# Editing a nanobody against a VRR-NUC domain protein

A phenylalanine on a β-strand, with helices rich in charged residues nearby, marked the surface of interest on the VRR-NUC domain-containing protein from Phascolarctobacterium faecium.

Target sequence: MERTEKDVERYLCKRVKELGGKAYKFVSPGNAGVPDRVIIIPVQTDLGIGLTYFAEVKKPGELPRPLQKVVMRQMAHKGANVFTVATYEDVDDACEDMKKDRRDIEVAVRYAEKRGVL

Starting nanobody (VHH): QVQLVESGGGSVQAGGSLRLSCAASGSNISNLKMGWFRQAPGKEREGVAALYVLTDSTYYADSVKGRFTVSLDNAKNTVYLQMNSLKPEDTALYYCAADRGFIGGLLDPDSVDYWGQGTQVTVSA

Structure prediction before any mutation:
């Protein structure tokens, strides 16, 4: 049985929860083209910082529509982290990528603390 | 898996231009951050430019801002580095690279997940 968009979205939510995060439905009334989910991932520092992502979920073989790409680019320009997933493999890869981001931020914060900037 | 195939290096006089290409193939290319490093003889690799495929967001090292432009051809999954106003200090082995992770910025050589083979750029005075 082929994976549906809903199957991929459920799998994303499951895998995000396994990371210690949460994936909420994201809606912005009046603003077409926003991503499907907002994801919060905790970062282990004394600063209480977390990472926020916006994920667009598609059926296998589909890409974001032009409006969705424009919106995601605008969000990224303002500092948002955005990604797209269409398969369970995409979800697994994105989760590894978020773990990498978390590690990178934790390293950067510790470095800044050593330099006395924080 | 992602594979990177690069081309376009060569020799040019100072003030000239070259364009490097890097074609990506594999799964989940849309979420990939692609970019370029360079390594001059006796120096460490340094990040030059990067592009996030999904959003076409671009990042540049200060030493190349205004001279180099990174761009994407989505149809071919190919990133280009247009190098203008070349200087002798731009002489280096240029590598296409790709990194996972969504945080913006230049690629970190210690974090790169995929490397190209390298192509030589030589700029004579």
């Amino acid at each position: 049985m082929e994976r549906t968009e809903k199957d991929v979205e459920r799998y994303l939510c499951k895998r995000v929860k396994e990371l210690g995060g949460k994936a909420y439905k994201f809606v912005s009334p009046g603003n077409a083209g926003v991503p499907d989910r907002v994801i919060i991932i905790p970062v282990q520092t004394d600063l209480g910082i977390g990472l926020t992502y916006f994920a667009e979920v598609k059926k296998p073989g589909e890409l974001p529509r032009p409006l969705q790409k424009v919106v995601m680019r605008q969000m990224a320009h303002k500092g948002a982290n955005v990604f797209t997933v269409a398969t369970y493999e995409d979800v697994d890869d994105a989760c590894e990528d978020m773990k990498k981001d978390r590690r990178d931020i934790e390293v950067a914060v510790r470095y800044a603390e050593k330099r006395g900037v924080l | 898996q992602v594979q990177l195939v690069e081309s376009g290096g060569g020799s040019v006089q100072a003030g000239g231009s070259l364009r490097l290409s890097c074609a990506a193939s594999g799964s989940n290319i849309s979420n990939l951050k692609m970019g370029w490093f360079r390594q001059a003889p006796g120096k460490e690799r340094e990040g030059v430019a990067a592009l996030y495929v999904l959003t076409d967001s671009t990042y540049y090292a200060d030493s190349v801002k205004g001279r180099f432009t990174v761009s994407l051809d989505n149809a071919k999954n190919t990133v280009y580095l247009q190098m203008n106003s070349l200087k002798p200090e731009d002489t280096a082995l240029y590598y296409c690279a790709a990194d996972r992770g969504f945080i913006g910025g230049l690629l970190d050589p210690d974090s790169v997940d995929y490397w190209g083979q390298g192509t030589q750029v030589t700029v004579s005075a």

All structures and outcomes here, whether gains, losses or no change, were computational predictions rather than measurements. Each step edited the best design so far, called the reference. Numbering runs sequentially along each chain and follows no antibody scheme, and residues belong to the nanobody unless marked as the target's.

## Step 1: S to D at position 57

S to D at position 57, in CDR2, was disfavored by the calculation. Neither this variant nor the starting nanobody could be placed reliably on the target, so there were no contacts to interpret. The start remained the reference.

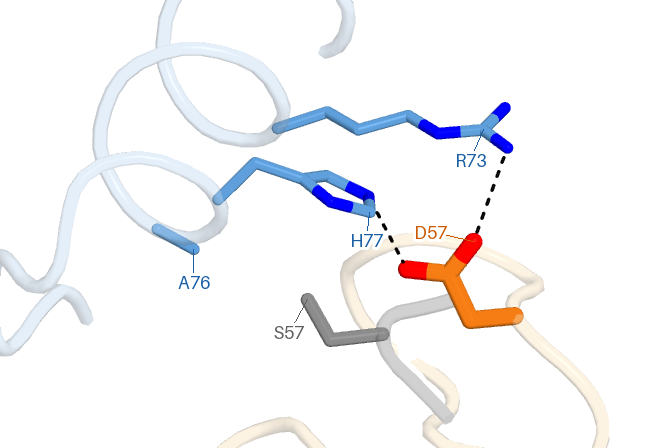
S to D at position 57, with the old side chain in gray, the new one in orange, and target R73, A76 and H77 in blue. Each close-up shows one of several predicted models, with close polar atoms joined by dashes; the text goes by what most predictions agree on, which may be fewer bonds.

## Step 2: T to V at position 55 and S to K at position 111

With T to V at position 55 in CDR2 and S to K at position 111 in CDR3, the modelled interaction got stronger. A credible pose emerged, in which V55 lay against target M72 and R73. K111 formed a salt bridge with target D104 and met target K100 through packing and a backbone hydrogen bond.

Replacing a hydroxyl with a methyl plausibly suited the methionine, and lysine complemented the aspartate, but neither edit was tested alone. Both were carried forward.

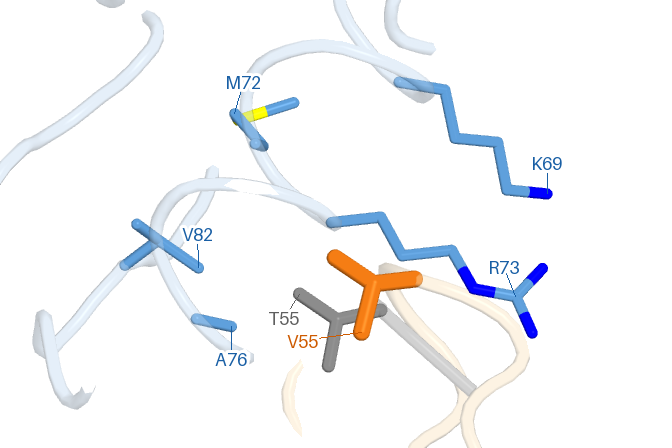
T to V at position 55, with target M72, R73 and A76.

## Step 3: R to Q at position 100

R to Q at position 100, in CDR3, was predicted to be severely damaging. The arginine had formed salt bridges with target D93 and D97, one helical turn apart. Neutral glutamine could not replace that charge pairing, which probably explained why the pose became uncertain again. R100 stayed.

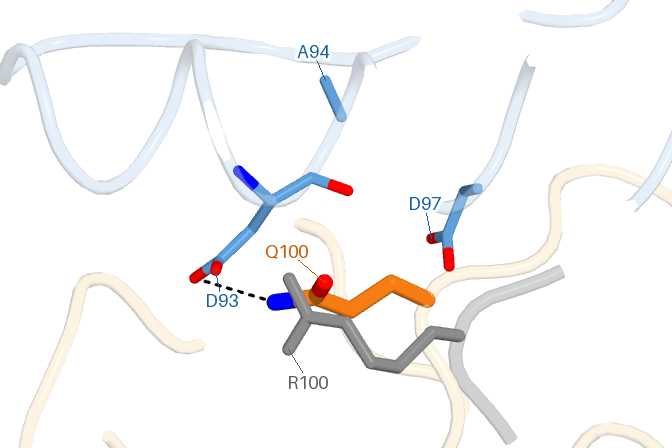
R to Q at position 100, with target D93, A94 and D97.

## Step 4: D to W at position 99

The calculation strongly favored D to W at position 99, and this variant became the reference. Neither residue held a lasting contact with the target, but the neighbors in CDR3 gained backbone hydrogen bonds: R100 to target K100, and F102 and I103 to target D101. The tryptophan may have acted indirectly, by shaping the loop.

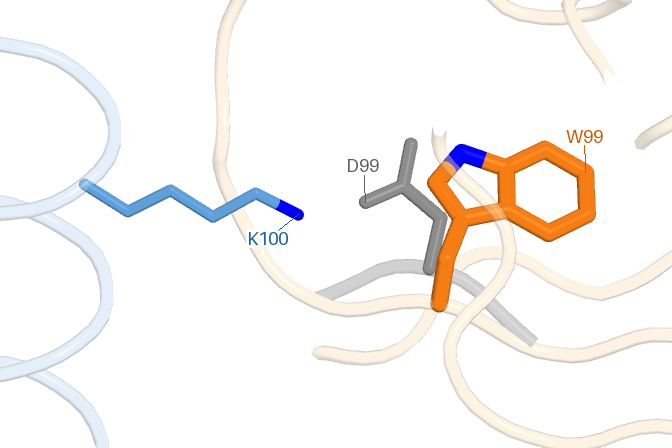
D to W at position 99, with target K100.

## Step 5: F to L at position 102

F to L at position 102, in CDR3, had a negative predicted effect and was dropped. The ring had rested on target Y53, N81, D97, M98 and the strand phenylalanine, F83. Leucine kept the backbone bond to target D101 but no longer reached target N81 or M98, and the salt bridge from D113 to target K100 disappeared. Its branched shape may have fitted less well, with no polar group to compensate.

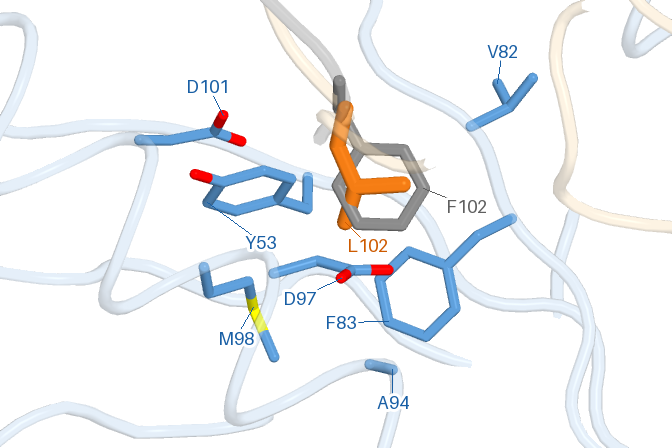
F to L at position 102, with target Y53, F83, D97 and M98.

## Step 6: L to G at position 54

L to G at position 54, in CDR2, left the nanobody much less likely to bind, by the model. Leucine had covered target M72, V82, F83 and T84, whereas glycine only grazed target T84. N31 also traded its contacts with that strand for hydrogen bonds to target D90 and D93. Uncovering a largely hydrophobic patch was the likely cost, and L54 was retained.

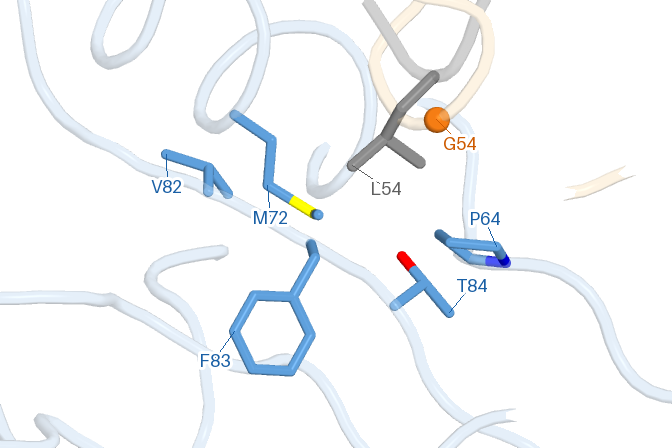
L to G at position 54, with target M72, V82, F83 and T84.

## Step 7: N to Y at position 31 and D to W at position 113

Together, N to Y at position 31 and D to W at position 113 were heavily disfavored by the calculation. In CDR1, N31 had touched target F83 and T84 and hydrogen-bonded to the latter's backbone, while D113 in CDR3 had paired with target K100. With both replaced by bulky aromatics, no dependable pose remained. The blame could not be divided, and neither edit was kept.

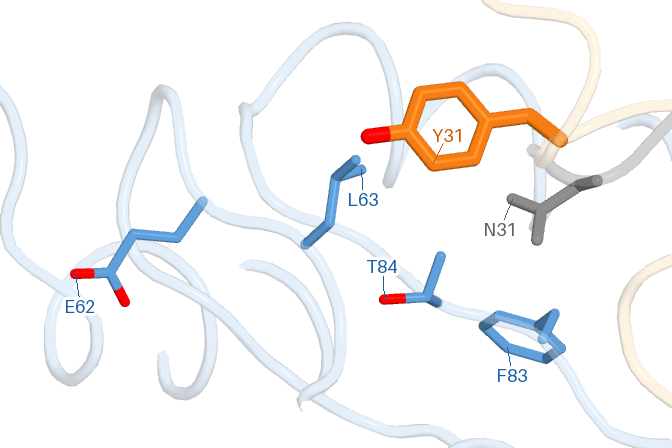
N to Y at position 31, with the variant laid onto the earlier pose beside target E62, L63, F83 and T84.

## Step 8: N to L at position 28

N to L at position 28, in CDR1, made the modelled interaction much weaker. Asparagine had hydrogen-bonded to target D90, while leucine, whose side chain cannot do so, found no stable partner. Losing this polar contact probably contributed, and the reference stood.

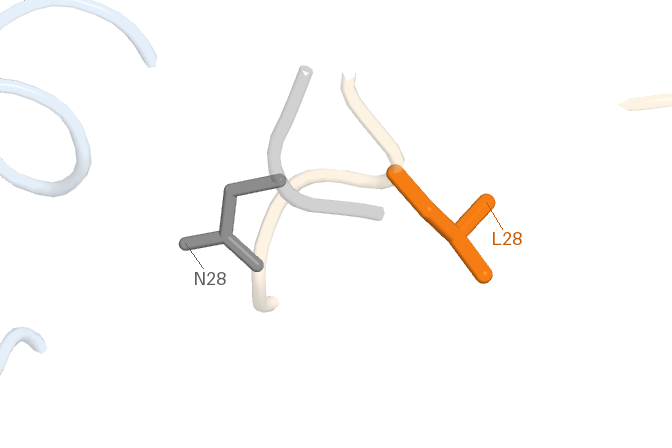
N to L at position 28, with the old binder laid onto the new pose and no target residue near enough to draw.

## Step 9: I to R at position 103

I to R at position 103, in CDR3, was predicted to be tolerated, with no clear gain. Isoleucine had leaned on target D101 and I105. Arginine made a salt bridge with target D101 and a hydrogen bond to target N81, but the backbone bonds from positions 100, 102 and 103 were lost, as was the D113 salt bridge. Gains and losses apparently balanced, and I103 stayed.

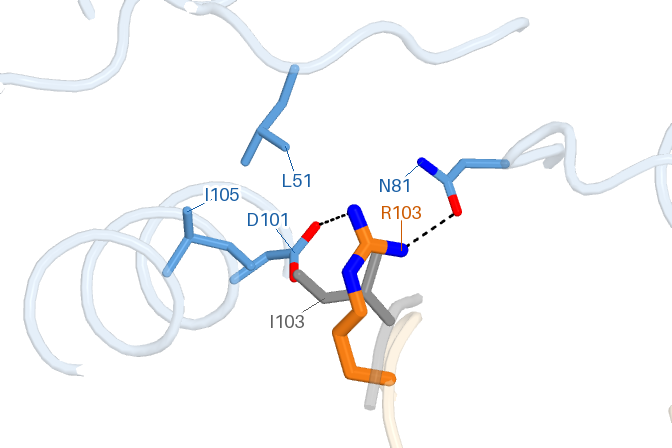
I to R at position 103, with target L51, N81, D101 and I105.

## Step 10: F to N at position 102

F to N at position 102 left the modelled interaction essentially unchanged and was not adopted. Asparagine gave up the ring's contacts with target Y53 and F83, but stayed against target N81 and added a side-chain hydrogen bond to target D101. That bond, unavailable to leucine, may have offset the lost packing.

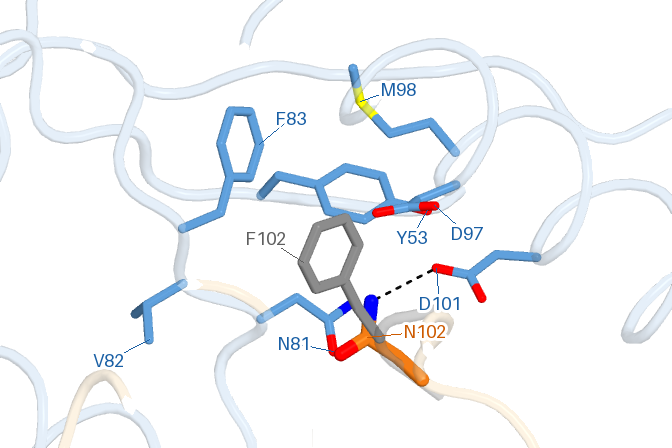
F to N at position 102, with target Y53, N81, F83 and D101.

## Step 11: N to H at position 28 and V to L at position 55

The predicted effect of N to H at position 28 with V to L at position 55 was strongly negative. Histidine touched target D93 but lacked the hydrogen bond to target D90. The longer L55 reached target V82 and made a backbone bond to target R73, while L54 lost target M72 and N31 lost its bond to target T84. Either crowding in CDR2 or disruption of CDR1 could have been responsible, and both edits were discarded.

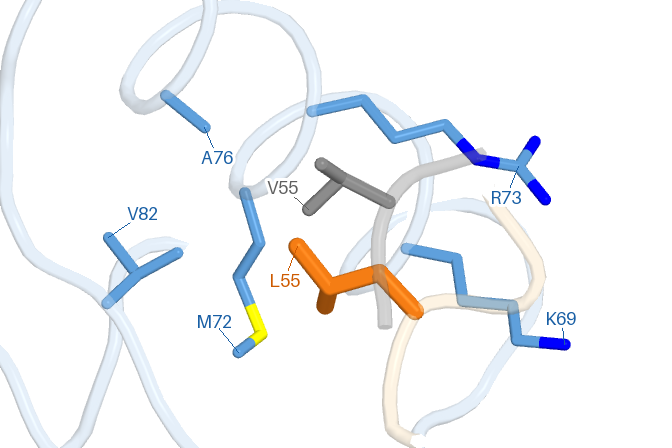
V to L at position 55, with target M72, R73 and V82.

## Step 12: D to L at position 113

D to L at position 113 was predicted to be advantageous and entered the reference. The salt bridge to target K100 was lost, and leucine made no persistent contact of its own. Elsewhere, V55 gained a backbone bond to target R73 and contact with target A76, and I103 reached target D104, although F102 withdrew from target D97 and M98. The benefit seemed to come from the interface settling differently.

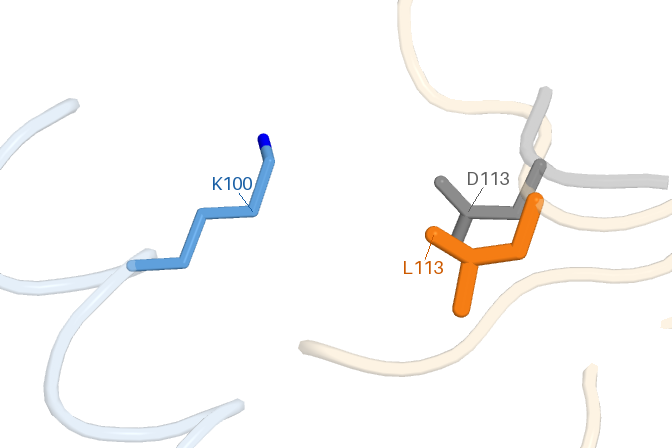
D to L at position 113, with target K100.

## Step 13: I to R at position 103

Repeated on the new reference, I to R at position 103 was disfavored by the calculation. Arginine again bonded to target N81 and D101, at the expense of the backbone bonds from positions 102 and 103. Isoleucine by now spanned target L51, D101, D104 and I105, so there was probably more packing to lose than in step 9. It was retained.

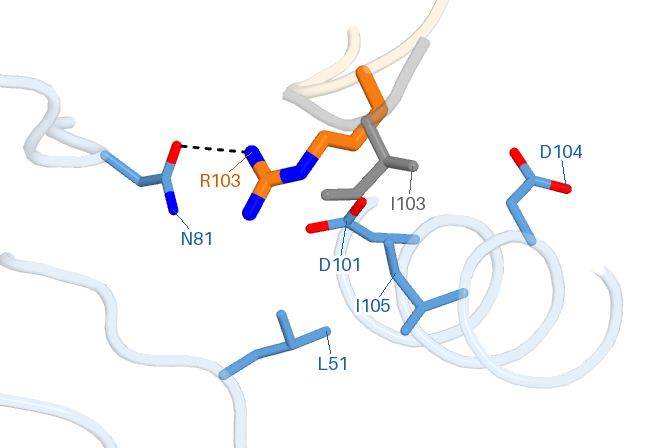
I to R at position 103, with target L51, N81, D101, D104 and I105.

## Step 14: S to D at position 57 and I to R at position 103

Combining S to D at position 57 with I to R at position 103 made binding far less likely, by the model. Serine had only brushed target R73, whereas aspartate formed a salt bridge with it and hydrogen-bonded to target H77. R103 paired with target D101 but gave up isoleucine's wider packing. V55 and D56 lost their backbone bonds to target R73, as did F102 to target D101. The new charge pairs apparently could not compensate, and neither edit was kept.

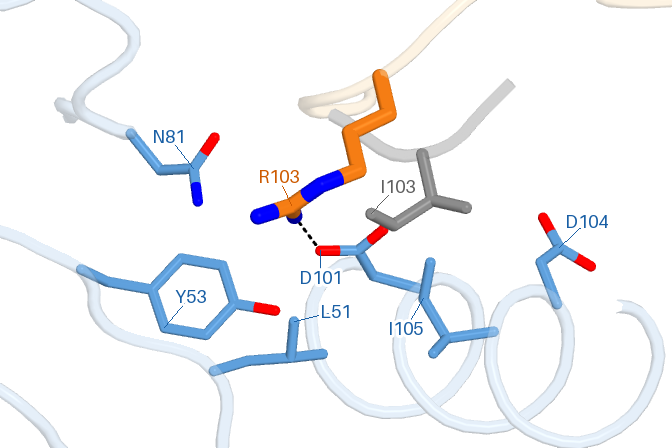
I to R at position 103, with target L51, Y53, D101 and I105.

## Step 15: Y to H at position 52 and F to I at position 102

Y to H at position 52, in CDR2, together with F to I at position 102 was predicted to be highly damaging. Tyrosine had hydrogen-bonded to the backbone of target V82, which the shorter histidine scarcely reached. I102 still sat against target Y53 and F83 but lacked the backbone bond to target D101. Either loss could have mattered, and the reference stood.

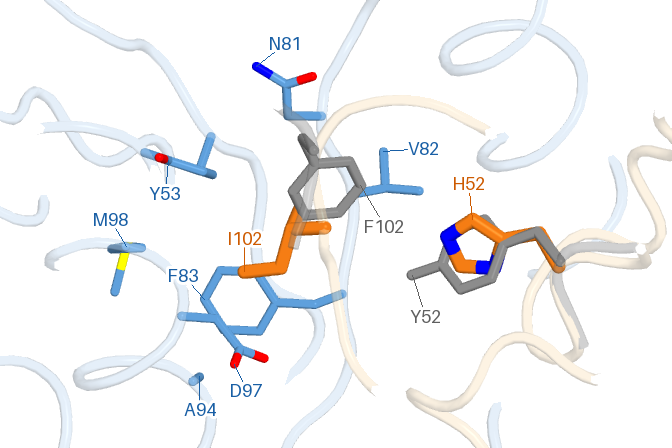
F to I at position 102 and Y to H at position 52, with target Y53, V82, F83 and D97.

## Step 16: S to Y at position 57

With S to Y at position 57, the modelled interaction got much weaker, and the edit was dropped. Tyrosine lay against target H77, replacing serine's glancing contact with target R73. These contacts did not explain so large a penalty.

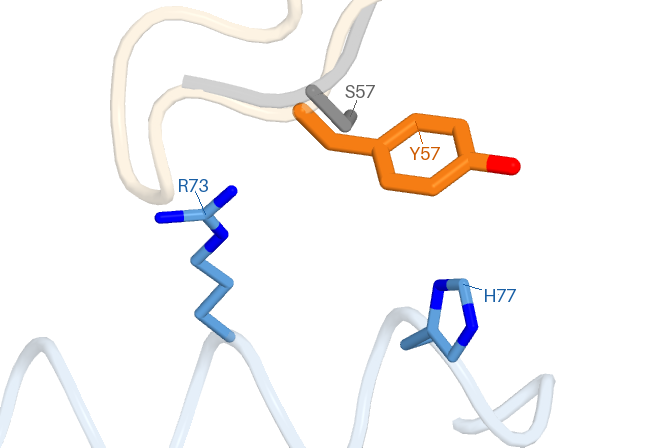
S to Y at position 57, with target R73 and H77.

## Step 17: W to Q at position 99

W to Q at position 99 had a large negative predicted effect. Neither side chain engaged the target steadily, yet F102 and I103 lost their backbone bonds to target D101, and D56 lost its bond to target R73. This echoed step 4 in reverse and supported a loop-shaping role for W99, which stayed.

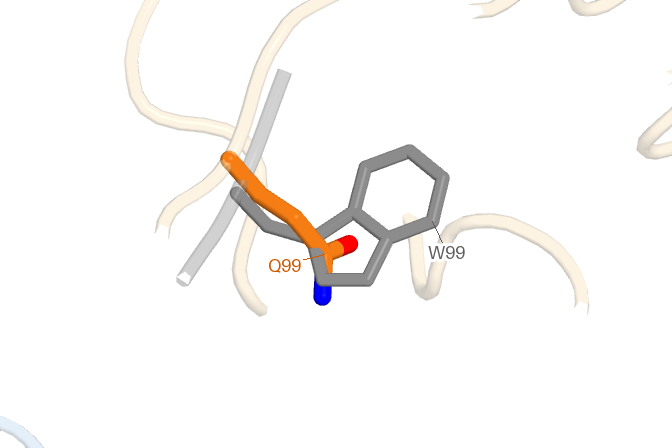
W to Q at position 99, with no target residue near enough to draw.

## The resulting design

The best design was the reference from step 12, carrying T to V at position 55, D to W at position 99, S to K at position 111 and D to L at position 113. The calculation greatly favored it over the start, although confidence in its interface was only moderate.

Final sequence: QVQLVESGGGSVQAGGSLRLSCAASGSNISNLKMGWFRQAPGKEREGVAALYVLVDSTYYADSVKGRFTVSLDNAKNTVYLQMNSLKPEDTALYYCAAWRGFIGGLLDPDKVLYWGQGTQVTVSA

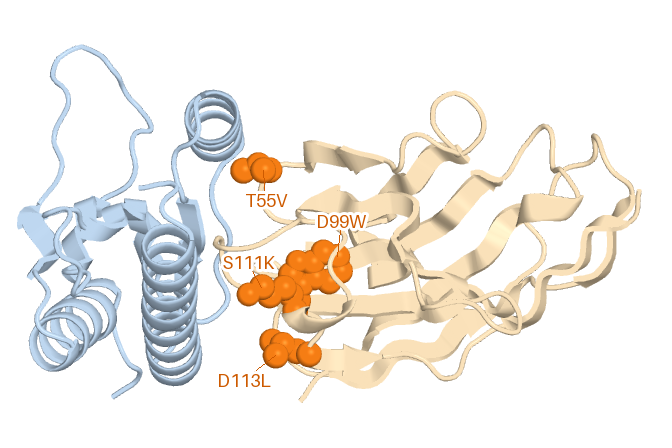
The whole final complex, with the target in pale blue, the nanobody in pale orange and side chains that differ from the start as orange spheres.

## What the predictions favored for this target

Around target M72 and the strand from V82 to T84, the predictions favored hydrophobic packing from nanobody L54 and V55, with N31 and Y52 hydrogen-bonding to the strand's backbone. They also preferred asparagine at position 28 and the small serine at position 57.

Along the target's acidic helix, they favored positive charge, with R100 facing target D93 and D97, and K111, never tested alone, facing target D104. Positions 102 and 103 supplied packing and backbone bonds to target D101. Phenylalanine suited 102, with asparagine tolerated on an earlier reference, and isoleucine suited 103. Tryptophan at 99 and leucine at 113 appeared to help indirectly.

The predictions argued against neutralizing R100, removing the L54 side chain, replacing W99 with a polar residue, or putting leucine at 102 or aspartate or tyrosine at 57. They also gave no advantage to new salt bridges that came at the cost of packing and backbone hydrogen bonds.